The surface in question is a mostly helical patch on an acyl carrier protein from Bacteroidota, where exposed hydrophobic side chains lie among acidic ones. The binder is a helical miniprotein of 92 residues. Every structure and outcome here is computed, so each verdict reflects a model's judgment and not a laboratory measurement.

Target sequence: MERNELLNEFKTRLRPYVTDKEVLEDFDEQTHLTNDLHINSAHVIDVVLDVENAFDILIDDASFEKITTVGSCIDLIIEKTAEKLQ

Starting binder: SLPRIKFNVMMQLLAVLRYSKDPELKARVRPLHARFESVFNRLVAAVEGGQDEAAEEYLADVEEITEGFAPIIEELRAELRAAGIPPPPIPN

Co-folded model of the target and the binder:
Amino acid sequence: MERNELLNEFKTRLRPYVTDKEVLEDFDEQTHLTNDLHINSAHVIDVVLDVENAFDILIDDASFEKITTVGSCIDLIIEKTAEKLQ
Amino acid sequence: SLPRIKFNVMMQLLAVLRYSKDPELKARVRPLHARFESVFNRLVAAVEGGQDEAAEEYLADVEEITEGFAPIIEELRAELRAAGIPPPPIPN
Repeated sequence: MERNELLNEFKTRLRPYVTDKEVLEDFDEQTHLTNDLHINSAHVIDVVLDVENAFDILIDDASFEKITTVGSCIDLIIEKTAEKLQ
Repeated sequence: SLPRIKFNVMMQLLAVLRYSKDPELKARVRPLHARFESVFNRLVAAVEGGQDEAAEEYLADVEEITEGFAPIIEELRAELRAAGIPPPPIPN
């Protein structure tokens, strides 16, 4: 799956947790989940669980601190998908 | 440290939501985490503002709330044990 396709899929997974839908219009890889999209810490957990289920991956506790921007989340999805196929 | 306290609580929430099949346990942990986050944000603000007395009160509240996770985590461990699943490491 291309990176732009991952970005669009991830945006779909974030949408339920974003109250102000206008902030999604400026959505890019530099967008911060908490600072820009205002997703609270409990909903960051919900995003992790949704991503794990959607991409059939496990995001280990050590990787949790990398869940900051859209770009870092996409990088993590790619990394964990590659680890699964090994 | 304050970042470590927040990380530990988030990992406890994650463990319950990821591993429990008991919807009542999941329903119990979410309001507790919401209380934690509210008081924790006030604690951070008080520390950054140099409000030492308020920070001490909020820290005591945070400690009390985090102790409330202990019985929930023990229930999770009992649930997993009954299912024959080795309990995962969960921070204190």

The patch runs from target N40 to F64. Mutations always refer to the binder, and each round is compared with the incumbent, the best design so far. The starting design is the first incumbent, and the model cannot place it reliably on the target.

## Round 1: position 33

Problem: What happens when H33V puts a small, branched hydrophobic side chain on the binder's second helix?

Solution: The variant ranks worse. Neither the histidine nor the valine version docks convincingly, so there are no contacts to explain the difference.

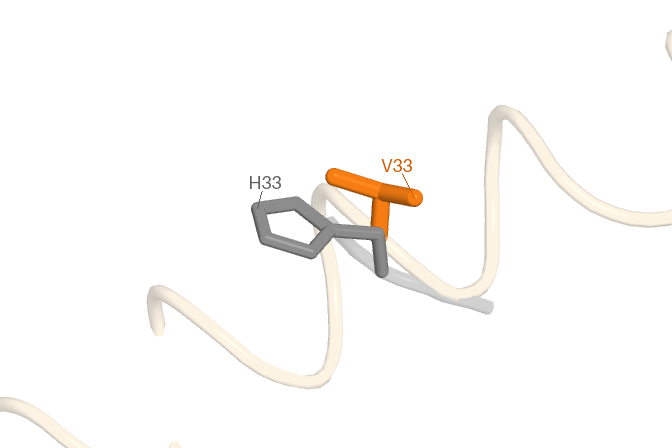
H33V, with no target residue close enough to draw; close-ups show the old side chain in gray, the new in orange and target residues in blue. In every panel, a dashed line is a polar contact in that particular model; a bond that most other predictions lack is treated as absent in the text.

## Round 2: three basic residues

Problem: K6T and R18V on the first helix join R30A on the second. How does the binder fare without these positive charges?

Solution: Predicted affinity falls. Losing positive charge could reduce attraction to an acidic target, but with no reliable placement, that is only an inference.

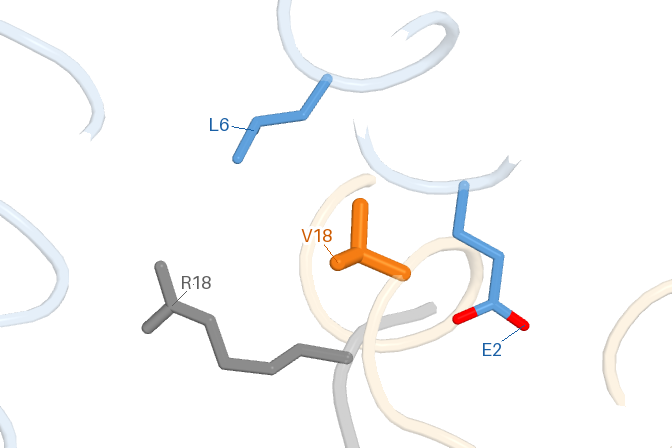
R18V, shown with target E2 and L6.

## Round 3: along the first helix

Problem: F7M replaces a ring with a flexible chain, L14K adds a charge and R18Q removes one. What is the net effect?

Solution: The set is predicted to weaken binding. Lysine is costly to bury where leucine might fit, though the docking is too uncertain to blame any one mutation.

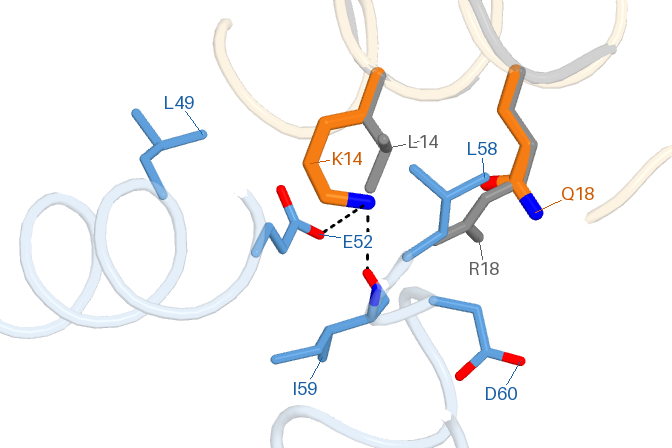
L14K and R18Q, shown with target L49, E52, L58, I59 and D60.

## Round 4: a little more carbon

Problem: Does it help to make both helices more hydrophobic, with K6L on the first and V29L and S38T on the second?

Solution: This design ranks worse. The added hydrophobicity does not settle the binder into a definite site.

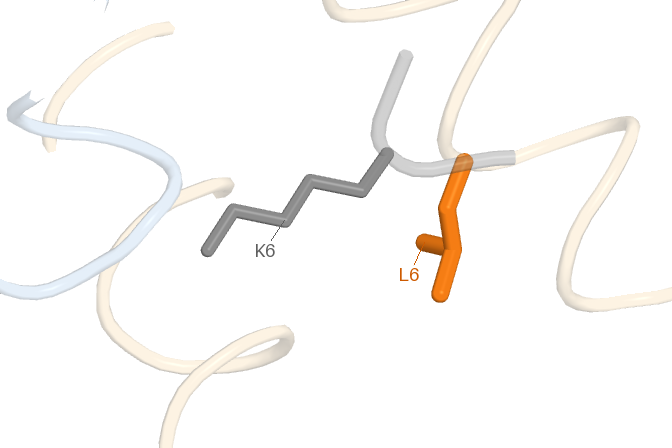
K6L, with no target residue near enough to appear.

## Round 5: conservative swaps

Problem: M10L and M11I introduce branched side chains on the first helix, while R30K keeps the charge on the second. Do such similar residues make a difference?

Solution: Predicted affinity drops. Methionine's flexibility or arginine's broader hydrogen bonding may matter, but no dependable contacts are available to check.

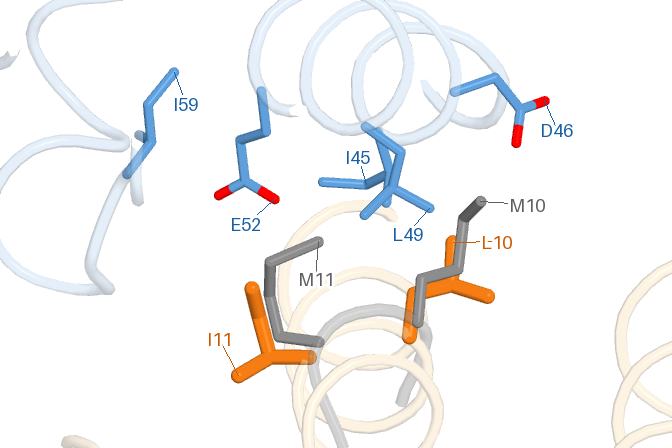
M10L and M11I, shown with target I45, D46, L49, E52 and I59.

## Round 6: a ring and a glycine

Problem: What follows from L17Y and R18V on the first helix, together with E37G on the second?

Solution: The three are predicted to weaken binding. Glycine tends to destabilize helices, which is one possible cause, but the complex remains unresolved.

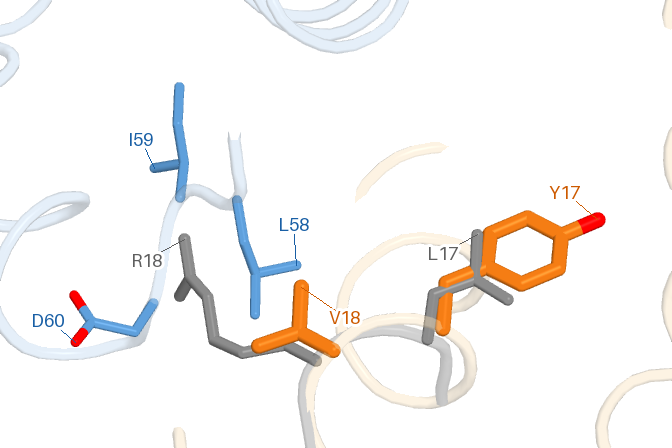
R18V and L17Y, shown with target L58, I59 and D60.

## Round 7: changing shapes

Problem: M11T and L13M reshape the first helix, and E37Y trades an acid for a ring on the second. Where does this design rank?

Solution: It ranks worse than the incumbent. Although tyrosine offers a broad packing surface, no trustworthy interface forms.

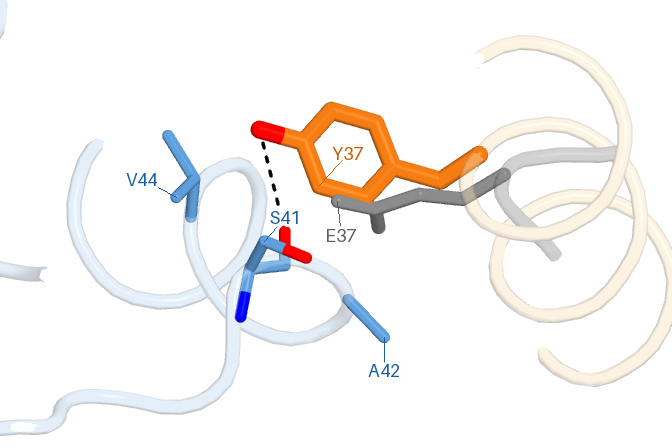
E37Y, shown with target S41, A42 and V44.

## Round 8: moving a charge

Problem: K6L and V9A alter the first helix, while Q51R places a positive charge in a loop. What does the exchange do?

Solution: Predicted affinity declines. Net charge is unchanged, and the binder still has no clear position from which to read a cause.

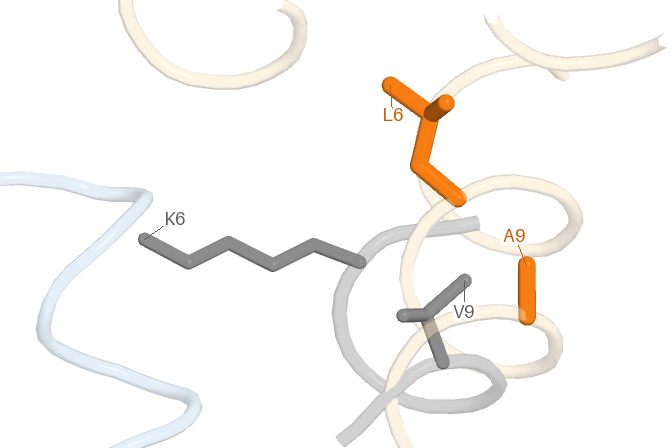
K6L and V9A, with no target residue within drawing range.

## Round 9: position 6

Problem: What does K6L, on the first helix, do by itself?

Solution: It ranks worse. This isolates leucine as less favorable than lysine in the starting design, although the uncertain docking does not show why.

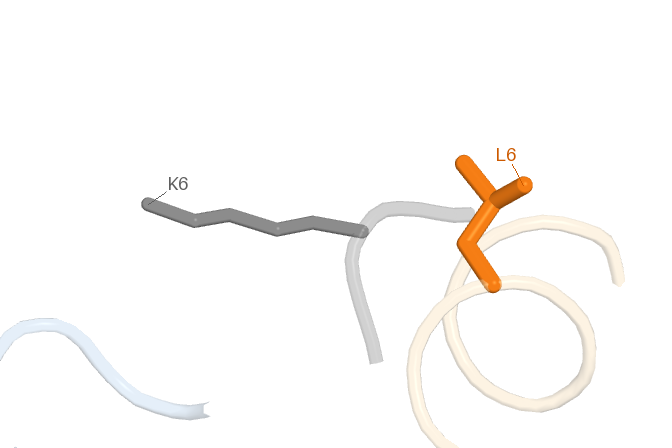
K6L alone, with no target residue close enough to show.

## Round 10: reversing charges

Problem: R18E on the first helix and E37R on the second reverse two charges, while F7G removes a ring. How does the design respond?

Solution: Binding is predicted to weaken. An acid at position 18 might be repelled by this target, but the model again offers no firm arrangement.

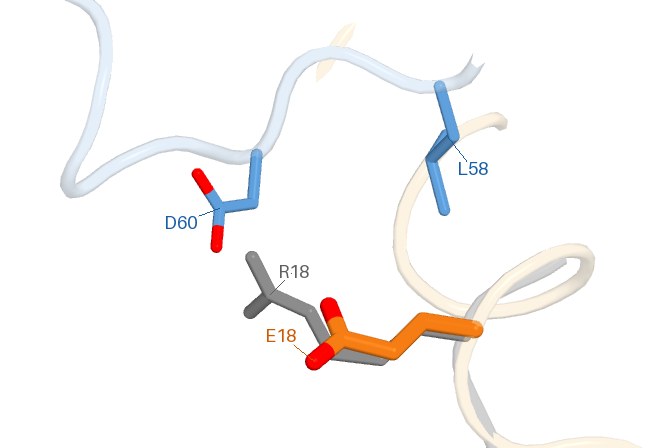
R18E, shown with target L58 and D60.

## Round 11: an acid and a relocated ring

Problem: K6E and F7L change the first helix, and H33F changes the second. What do they do together?

Solution: The design ranks far better and becomes the incumbent, carrying all three forward. A defined interface appears where there was none. Binder E6 hydrogen bonds to target S41, binder L7 rests against target F64, and binder F33 packs against target S41 and A42.

A flat ring can plausibly cover those small side chains more fully than the valine of round 1 could. Still, the mutations arrive together, so none can claim the gain alone.

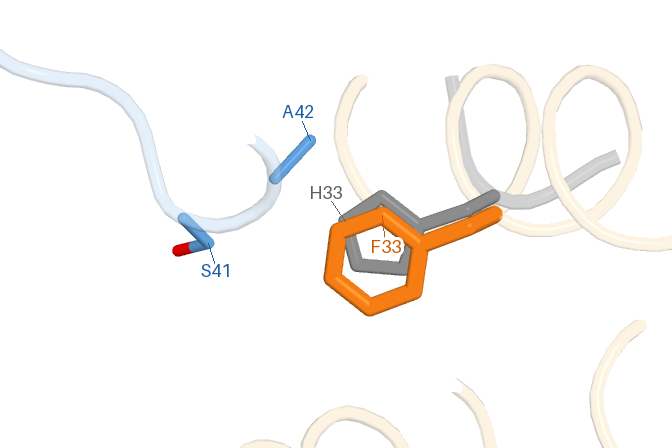
H33F, shown with target S41 and A42.

## Round 12: position 7

Problem: How does L7H, which puts a polar ring on the first helix, compare with the incumbent?

Solution: Predicted affinity rises, and H7 is kept. Leucine packs against target F64, whereas histidine only grazes F64 and target D61. A polar ring may suit this border between aromatic and acidic residues, but such light contacts do not fully explain the gain.

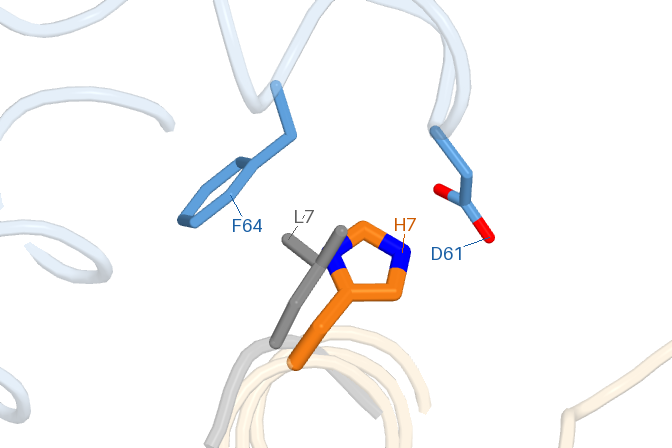
L7H, shown with target D61 and F64.

## Round 13: position 6 in a new setting

Problem: What happens when E6L replaces the acid on the first helix with leucine?

Solution: The variant ranks far worse and is set aside. Binder E6 hydrogen bonds to target S41, which leucine's side chain cannot do, and the whole placement becomes unreliable. That bond may help anchor this particular design.

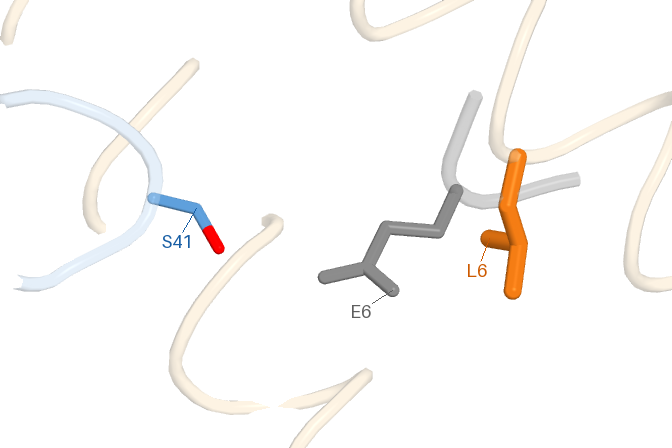
E6L, shown with target S41.

## Round 14: positions 6, 68 and 86

Problem: Suppose E6L comes with G68D on the third helix and P86E in a loop. What then?

Solution: Predicted affinity falls steeply, so the incumbent stands. Its hydrogen bond to target S41 is gone, as is any dependable docking. Binder positions 68 and 86 have no steady target contact in the incumbent, and acids there do not compensate for E6L.

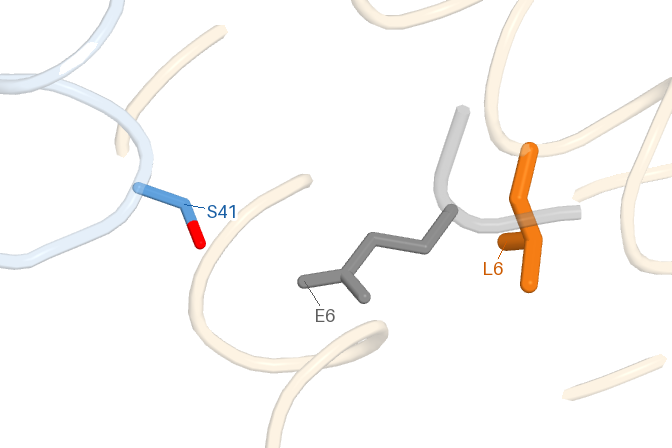
E6L in the variant with G68D and P86E, shown with target S41.

## Round 15: positions 6, 31 and 54

Problem: Suppose E6L comes with P31E on the second helix and A54D on the third. What then?

Solution: The combination is predicted to strengthen binding, and all three enter the new incumbent. Binder L6 merely brushes target S41, so the hydrogen bond from E6 is dispensable here. Positions 31 and 54 make no steady target contact before or after.

Since E6L alone ranks far worse, one or both companions must change its context, but the contacts do not reveal how. Replacing a helical proline might steady the helix that carries binder F33, though no variant tests P31E alone.

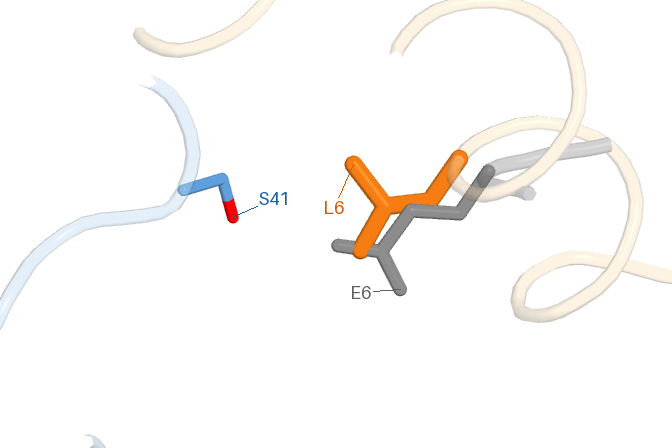
E6L in the variant with P31E and A54D, shown with target S41.

## Round 16: two amides and a methionine

Problem: What is the effect of L6Q, H7N and L13M, all on the first helix?

Solution: The design ranks far worse, and none is kept. Binder Q6 skims target S41 much as leucine does. Binder N7 keeps histidine's faint touch on target F64 and adds one on E65. Binder L13 packs against target A42 and I45, but methionine retains only I45.

Elsewhere, binder R18 loses its salt bridge to target D61, while binder L14 and F33 gain packing against target V48 and I45, respectively. The interface seems to shift, with the new packing failing to repay the losses, but no single mutation can be blamed.

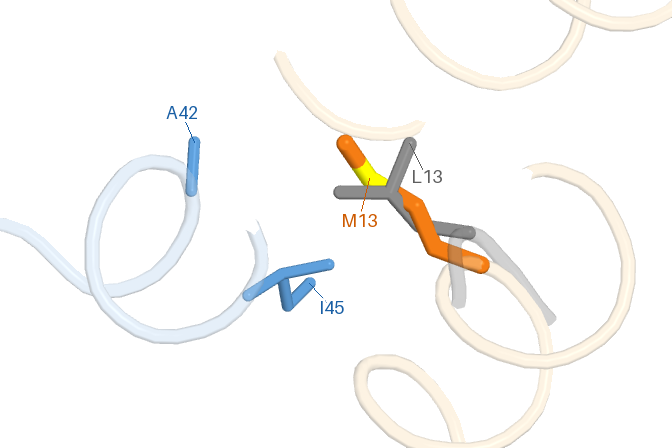
L13M, shown with target A42 and I45.

## What this target wants

The best design is that of round 15. It carries K6L, F7H, P31E, H33F and A54D, ranks far better than the start, and has a confidently predicted interface.

Final binder: SLPRILHNVMMQLLAVLRYSKDPELKARVRELFARFESVFNRLVAAVEGGQDEDAEEYLADVEEITEGFAPIIEELRAELRAAGIPPPPIPN

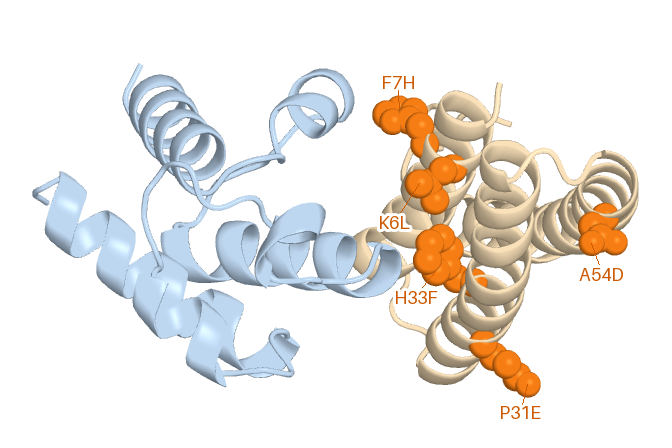
The whole final complex, with the target in pale blue, the binder in pale orange and side chains that differ from the start as orange spheres.

The predictions favor a hydrophobic stripe along the binder's first helix. Binder M10 covers target S41, V44, I45 and F64, and binder M11 meets target D61 and F64. Binder L13 lies against target A42 and I45, L14 against I45 and L49, and L17 against L49. From the second helix, the ring of F33 covers target S41 and A42.

Around this core, the model favors arginines facing the target's acids. Binder R18 forms salt bridges with target E52 and D61, packs against L58 and hydrogen bonds to the backbone of I59. Binder R30 pairs with target D46, while binder E37 rests on target N40 and hydrogen bonds to the backbone of S41. These roles come from the modelled structure, since no round changes the stripe or these charged residues one at a time.

At the edge, the predictions prefer histidine to leucine at binder position 7, and favor leucine at 6 only in the company of P31E and A54D. They argue against disturbing the stripe, giving up the salt bridges of R18, or assuming that a mutation behaves alike in every background.